Nanobody design against a Clostridium DUF2922 protein

A phenylalanine in a loop is the only aromatic residue of this site on the DUF2922 domain-containing protein from Clostridium. It lies between a β-strand and the end of a helix. All structures and binding effects described here are inferred by computation, not observed.

Target: MEYTLAMNFLTESGLKTTLSVSGVKTSLTKDEVNALMDIVISKNIFETNSGDLVKKAGAQLTQRQVTKFDVA

Starting nanobody, numbered sequentially: QVQLVESGGGSVQAGGSLRLSCAASGKTSSLVIMGWFRQAPGKEREGVAALSTRRGGTYYADSVKGRFTVSLDNAKNTVYLQMNSLKPEDTALYYCAALELLGSDDDYIALHLYWGQGTQVTVSA

Predicted starting complex, target first:
């Protein structure tokens, strides 16, 4: 199982920015996602052209399952 | 690709200290965040400490502020967690984690998450 976590934030100017994290190998709980988003905001880690990320605006976890067929 | 290898776990009495290490190998130049999570038996995984590799900022969970210090040795691509004044409630499996910046745009930042295998810390009363 492979997951992608998309975290949506608002910038200081009110525009939306998405942080997309690939390589997530296990499901994440709501509390884990909240903690990650809090870290992103509290430490001002990413700066955008529209200012710092200042508010959480949603998140989604997408599960991807791959079935491979040996066709030859 | 990036591999993370933790070390430094073990058993210690309450009030003692341990230093965890997480060595990153592979294509490490694009790592932007490194940090530590922990999971105690029967509890959800929680963030402990993190460090921005480019901006130098640090984050600490309230439960560890003043006792734990995260630091980075850029020459060795190694992040450390110095754990002082340990308490039995600090007993957990500690995981190193790292975020690689894959690319960014005005409204979109692509990242990739790497995890270590975890190292056990046990604090006895």
């Amino acid at each position: 199982m492979e997951y992608t976590l998309a975290m949506n934030f608002l910038t200081e100017s009110g525009l939306k920015t998405t942080l997309s994290v690939s390589g997530v190998k296990t499901s994440l709980t709501k509390d884990e996602v909240n903690a990650l988003m809090d870290i992103v905001i509290s430490k001002n880690i990413f700066e955008t052209n529209s200012g710092d990320l200042v508010k959480k605006a949603g998140a989604q976890l997408t599960q991807r399952q791959v079935t491979k067929f040996d066709v030859a | 690709q990036v591999q993370l290898v933790e070390s430094g776990g073990g058993s210690v009495q309450a009030g003692g200290s341990l230093r965890l290490s997480c060595a990153a190998s592979g294509k490490t130049s694009s790592l932007v965040i490194m940090g530590w999570f922990r999971q105690a038996p029967g509890k959800e995984r929680e963030g402990v400490a993190a460090l921005s590799t480019r901006r130098g900022g640090t984050y600490y969970a309230d439960s560890v502020k003043g006792r734990f210090t995260v630091s980075l040795d850029n020459a060795k691509n190694t992040v450390y967690l110095q754990m002082n004044s340990l308490k039995p409630e600090d007993t957990a499996l500690y995981y190193c984690a790292a975020l690689e910046l894959l690319g960014s745009d005005d409204d979109y930042i692509a990242l990739h998450l790497y995890w270590g295998q975890g190292t056990q810390v046990t604090v006895s009363a």

The phenylalanine is target F46. The binder's CDR3 pairs backbone to backbone with target T18, S20 and S22, laying I109 on target L19 and L111 on target L19, V21 and F46. CDR1 and CDR2 meet target I39, K43, N44 and I45. Every edit is to the binder, and each trial is compared with the parent, the best design so far.

Trial 1. For Y59F+Y108R+L111D, predicted affinity falls. In CDR3, D111 keeps target V21 but loses L19, F46 and the backbone pairing with S20, while R108 gives up the tyrosine's hold on target T18 and S20. F59 in CDR2 still meets target I39, but the pose shifts. A carboxylate among hydrophobic side chains is a likely cost.

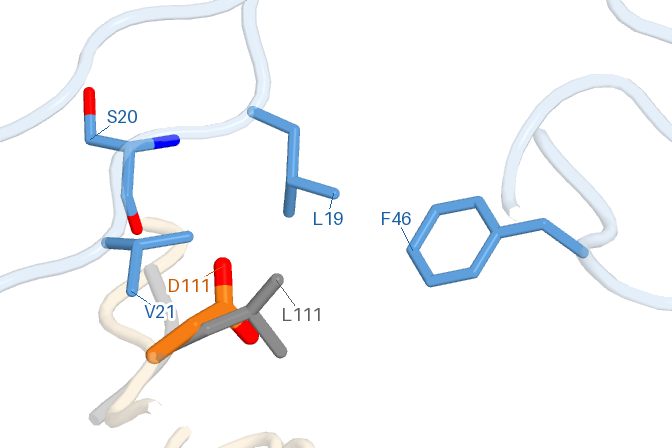
L111D near target L19, V21 and F46, with the old side chain gray, the new one orange and target residues blue. Throughout, dashed lines are the polar contacts of just the one model drawn; only those that persist from model to model count as bonds in the text.

Trial 2. With V32W+S52Q, the modelled strength of binding stays about the same. In CDR1, W32 rests against target F46, which valine only grazed, but binder I33 loses target I45, perhaps offsetting the gain. Q52 in CDR2 hardly reaches that isoleucine, just like the serine.

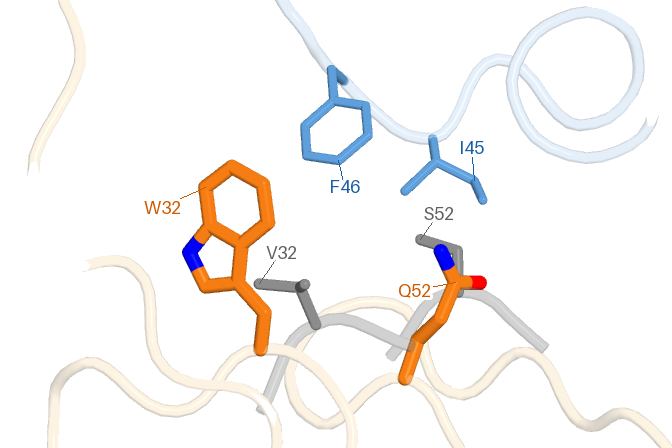
V32W+S52Q beside target I45 and F46.

Trial 3. When I33R+D106S is applied, contact with the target should weaken sharply, and no reliable pose emerges. In the parent, I33 in CDR1 lies against target I45 and D106 in CDR3 hydrogen-bonds to target N49. Either a long, charged side chain at a hydrophobic contact or the loss of the aspartate could be responsible.

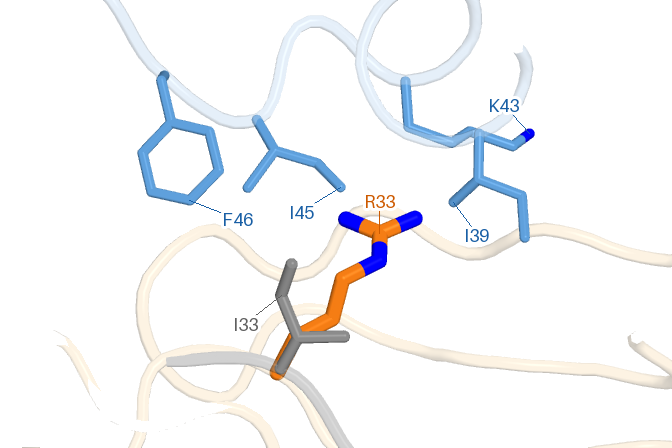
I33R laid onto the parent's pose, with target I39, K43, I45 and F46.

Trial 4. For I33F+L111H, computed affinity drops steeply, and the binder cannot be placed with confidence. Both edits replace aliphatic side chains with rings, one against target I45 and the other against target L19, V21 and F46. The rings may fit poorly, and histidine also brings polarity to a greasy patch.

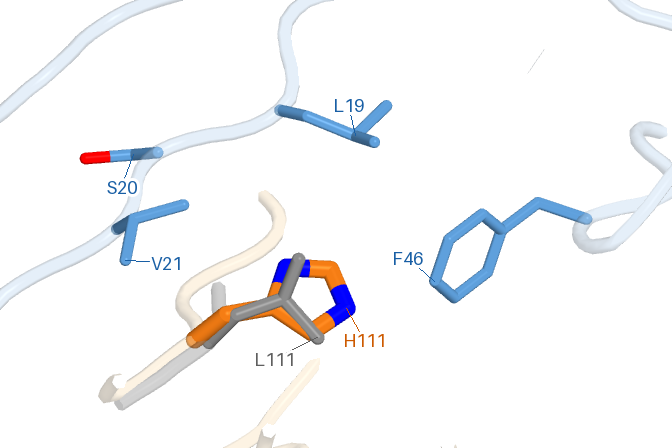
L111H laid onto the parent's pose, with target L19, S20, V21 and F46.

Trial 5. With R54T+R55F+L113W, the predicted strength of binding shrinks greatly, again without a dependable pose. Binder R54 has no lasting contact to lose, and L113 in CDR3 binds target S22 through its backbone. R55 in CDR2, however, lies along target N44 and I45 and hydrogen-bonds to the N44 backbone, which a phenyl ring cannot do.

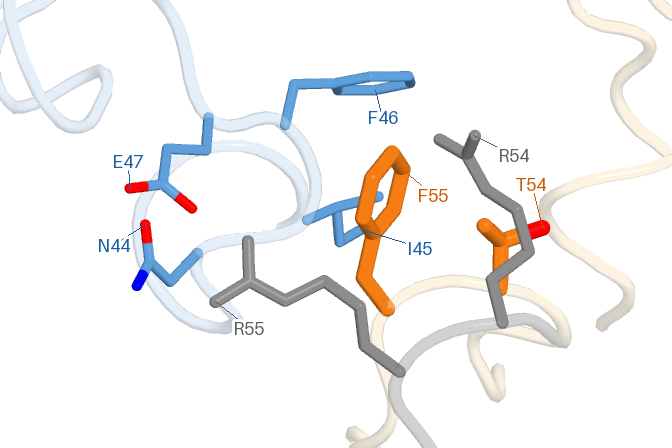
R54T+R55F laid onto the parent's pose, with target N44, I45, F46 and E47.

Trial 6. When G57S+D105S+I109T+A110E is applied, contact should persist about unchanged. T109 lets go of target T17 but keeps L19 and the backbone bonds to T18 and S20, so the strand pairing seems to tolerate a smaller side chain. S57 only brushes target K43, E110 brushes target S20 as alanine did, and position 105 stays clear.

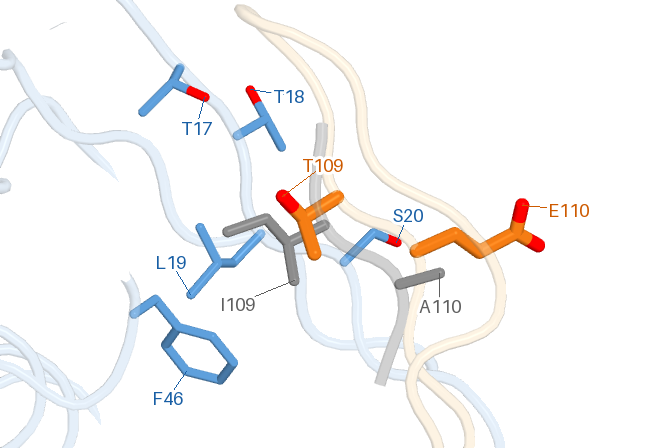
I109T+A110E with target T17, T18, L19, S20 and F46.

Trial 7. For S52T+L102N+Y108V+L113V, predicted affinity stays roughly level. V113 preserves the backbone bond to target S22. V108 loses the tyrosine's packing on target T18 and S20 and its hydrogen bond to S20, suggesting that these are dispensable. T52 remains marginal at target I45, and N102 drops a faint contact with target S22.

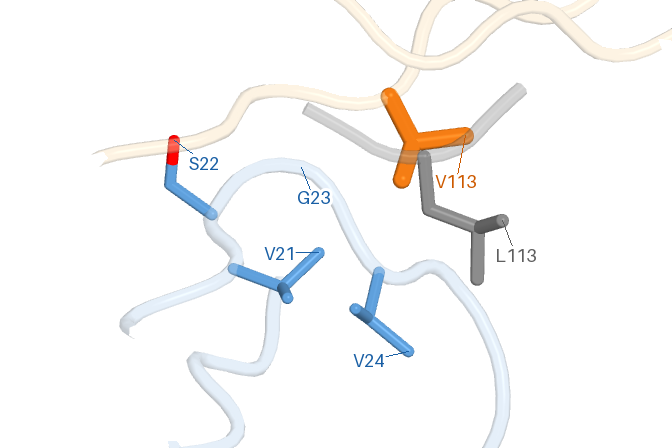
L113V beside target V21, S22, G23 and V24.

Trial 8. With G57R+E100R+I109T+H112E, the computed strength of binding shrinks. T109 behaves as in trial 6, R57 only skims target K43, and position 100 makes no stable contact either way. The clearest new loss is in CDR3, where H112 lies against target S22 and hydrogen-bonds to it, and glutamate does neither.

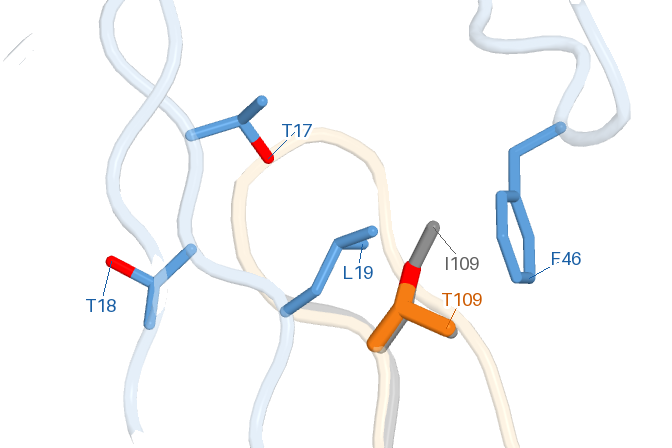
I109T with target T17, T18, L19 and F46.

Trial 9. When V32Y+Y108L is applied, contact should strengthen, and this variant becomes the parent. Y32 settles against target F46, ring beside ring, while L108 keeps target T18 and releases S20. Binder R55 adds hydrogen bonds to target N44 and the F46 backbone, and a salt bridge to target D52. Tryptophan also reached F46 in trial 2 without a net gain, so that contact may not be the whole explanation.

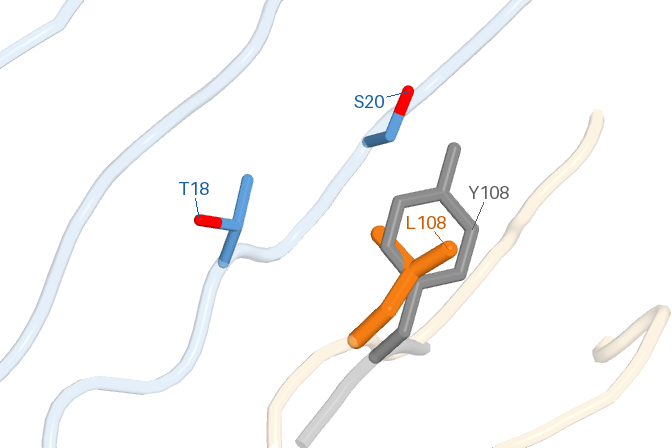
Y108L beside target T18 and S20.

Trial 10. For D107P+I109L, modelled affinity falls. Both CDR3 residues keep their backbone bonds to the target strand, and L109 holds target L19 and F46 but leaves T17. Binder D106 also loses its bond to target T17, and R55 its bond to the target F46 backbone. These small losses may add up.

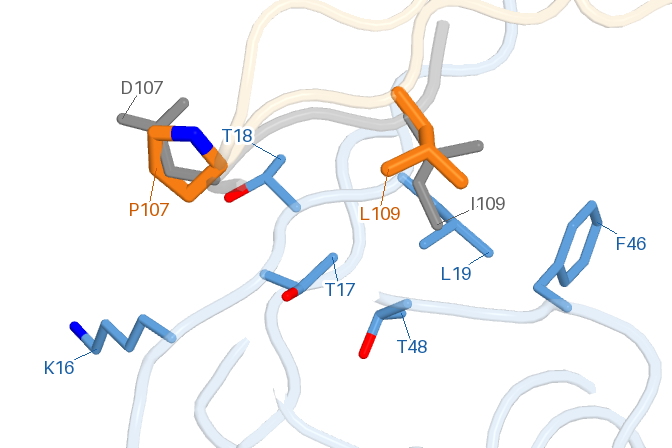
D107P+I109L with target K16, T17, T18, L19, F46 and T48.

Trial 11. With I33F+R55F+L108I+L111V, the predicted strength of binding shrinks drastically, and no trustworthy pose remains. F55 cannot reproduce the arginine's hydrogen bonds or its salt bridges to target E47 and D52. The other edits reshape the side chains facing target I45, T18 and the patch around F46, so the cause cannot be singled out.

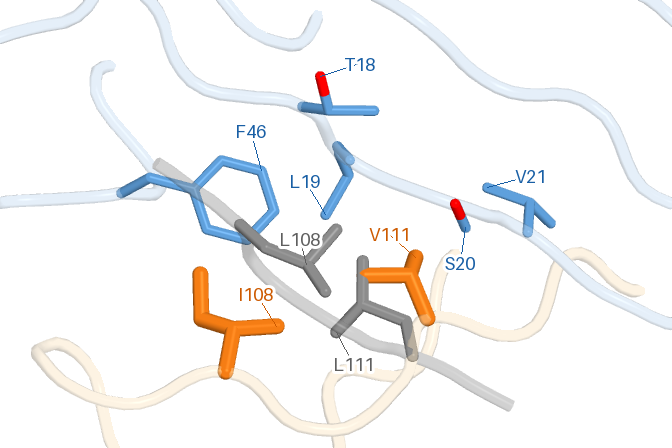
L108I+L111V laid onto the parent's pose, with target T18, L19, S20, V21 and F46.

Trial 12. When D107I+L108D is applied, contact should weaken. I107 keeps the backbone bond to target T18 and adds packing against target L15, but D108 only grazes target T17 and T18. Leucine can cover the methyl group of T18, and a short, charged side chain probably does that poorly.

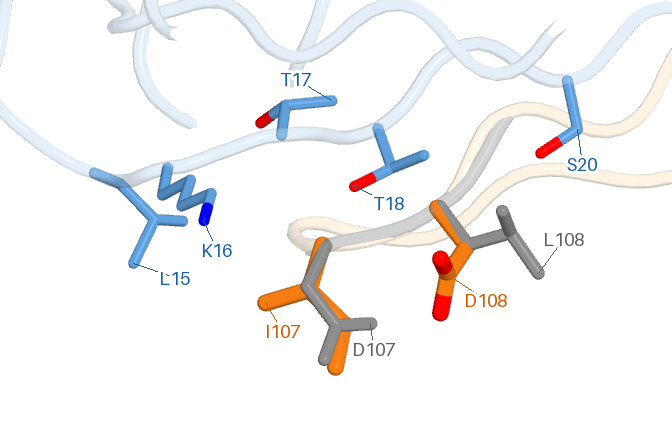
D107I+L108D with target L15, K16, T17, T18 and S20.

Trial 13. For L108T+L111I, predicted affinity falls a long way. T108 scarcely reaches target T18, whereas I111 retains all of the leucine's partners and backbone bonds. The contacts do not explain so large a drop. Since valine at 108 passed without loss in trial 7, branching close to the backbone at 111 is a suspect, though an unproven one.

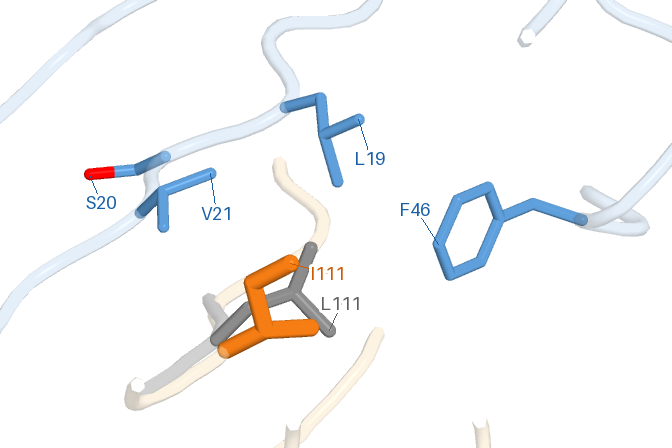
L111I against target L19, S20, V21 and F46.

Trial 14. With R55H+T58L+Y59M+L108I, the expected strength of binding shrinks severely, and the pose becomes uncertain. The edits alter the CDR2 residues that meet target I39, K43 and the loop from N44 onward, as well as the leucine on target T18. Histidine is shorter than arginine and mostly neutral, so it probably cannot sustain the salt bridges to target E47 and D52.

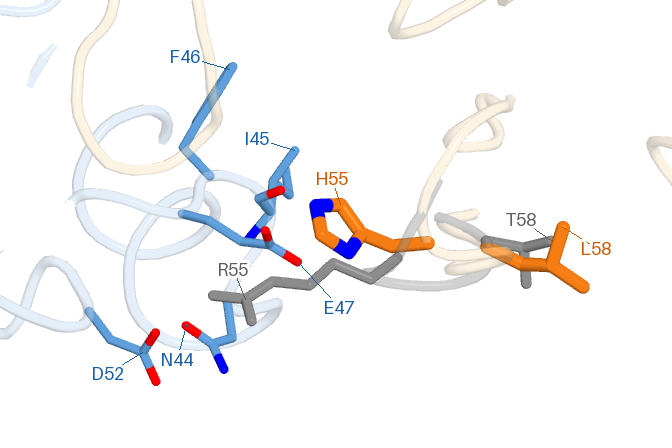
R55H+T58L laid onto the parent's pose, with target N44, I45, F46, E47 and D52.

Trial 15. When D105S+I109L+A110R is applied, contact should strengthen, and all three edits are carried forward. L109 again holds target L19 and F46 and leaves T17, S105 stays off the target, and R110 only brushes target S20. No new contact accounts for the gain. I109L also appeared in the weaker trial 10, so its companions seem to matter, perhaps by making CDR3 less negative.

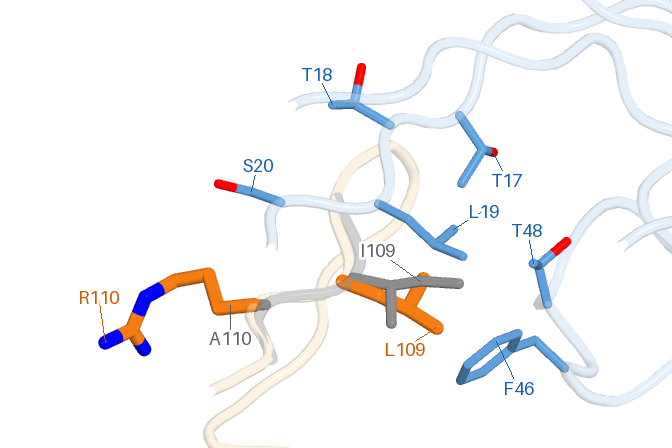
I109L+A110R with target T17, T18, L19, S20, F46 and T48.

Trial 16. For S52L+E100R+S104G+D107P, computed affinity rises, giving a new parent. Where serine hardly reached target I45, L52 nestles against target I39, I45 and K43, a plausible hydrophobic gain. Binder Y32 picks up I45 as I33 and R55 release it, and binder L99 reaches target V21. P107 keeps the backbone bond to target T18, while R100 and G104 make no lasting contact.

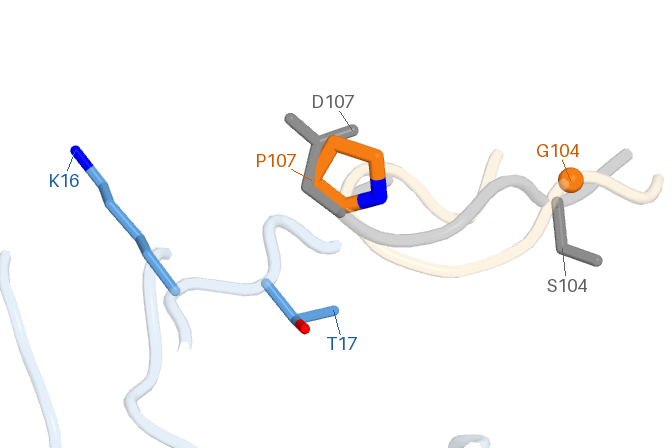
S104G+D107P near target K16 and T17.

Trial 17. With L52S+P107Y+L108Y+L109I, the predicted strength of binding shrinks. S52 gives up the packing on target I39, K43 and I45, I109 trades target F46 for T17, and binder D106 loses a hydrogen bond to target S50. Y107 reaches target L15 and Y108 regains target S20, but these apparently do not compensate. The result is consistent with a useful role for L52 without isolating it.

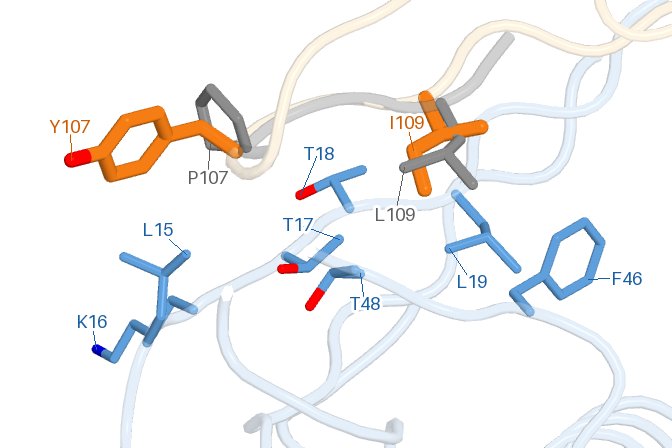
P107Y+L109I with target L15, K16, T17, T18, L19, F46 and T48.

The best design is that of trial 16, which carries V32Y+S52L+E100R+S104G+D105S+D107P+Y108L+I109L+A110R. Its interface is modelled with confidence, and it is predicted to bind far better than the start.

Final nanobody: QVQLVESGGGSVQAGGSLRLSCAASGKTSSLYIMGWFRQAPGKEREGVAALLTRRGGTYYADSVKGRFTVSLDNAKNTVYLQMNSLKPEDTALYYCAALRLLGGSDPLLRLHLYWGQGTQVTVSA

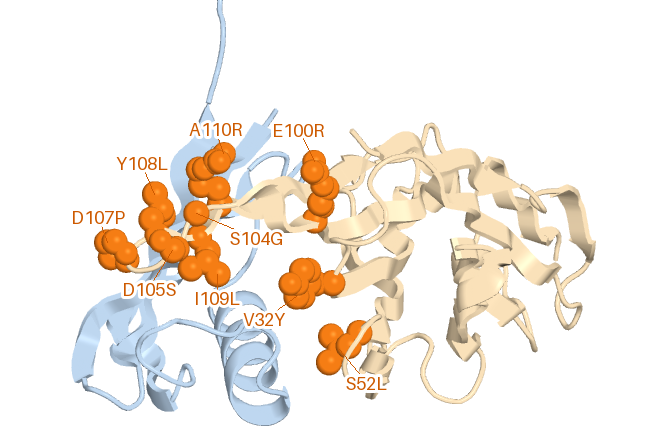
The whole final complex, with the target pale blue, the binder pale orange and side chains that differ from the start as orange spheres.

The predictions favor a CDR3 that pairs with target T18, S20 and S22 through the backbones of binder 107, 109, 111 and 113. They favor leucine at 111 against target L19, V21 and F46, leucine or isoleucine at 109 beside it, and leucine at 108 over target T18. Binder H112 at target S22 and D106 at the loop around target N49 supply polar contacts worth keeping. On the helix side, they favor tyrosine at binder 32 against target I45 and F46, leucine at binder 52 against target I39, K43 and I45, and arginine at binder 55 to reach the target N44 backbone.

Every variant that replaces binder L111 is predicted to bind less well, even with isoleucine, and every one that replaces I33 or R55 loses a reliable pose. The predictions also disfavor charged or small polar side chains at binder 108, and reaching target L15 from 107 brings no net gain in the combinations tried. Because edits always come in groups, these preferences are inferences, and the safest basis for further work is the combination as a whole.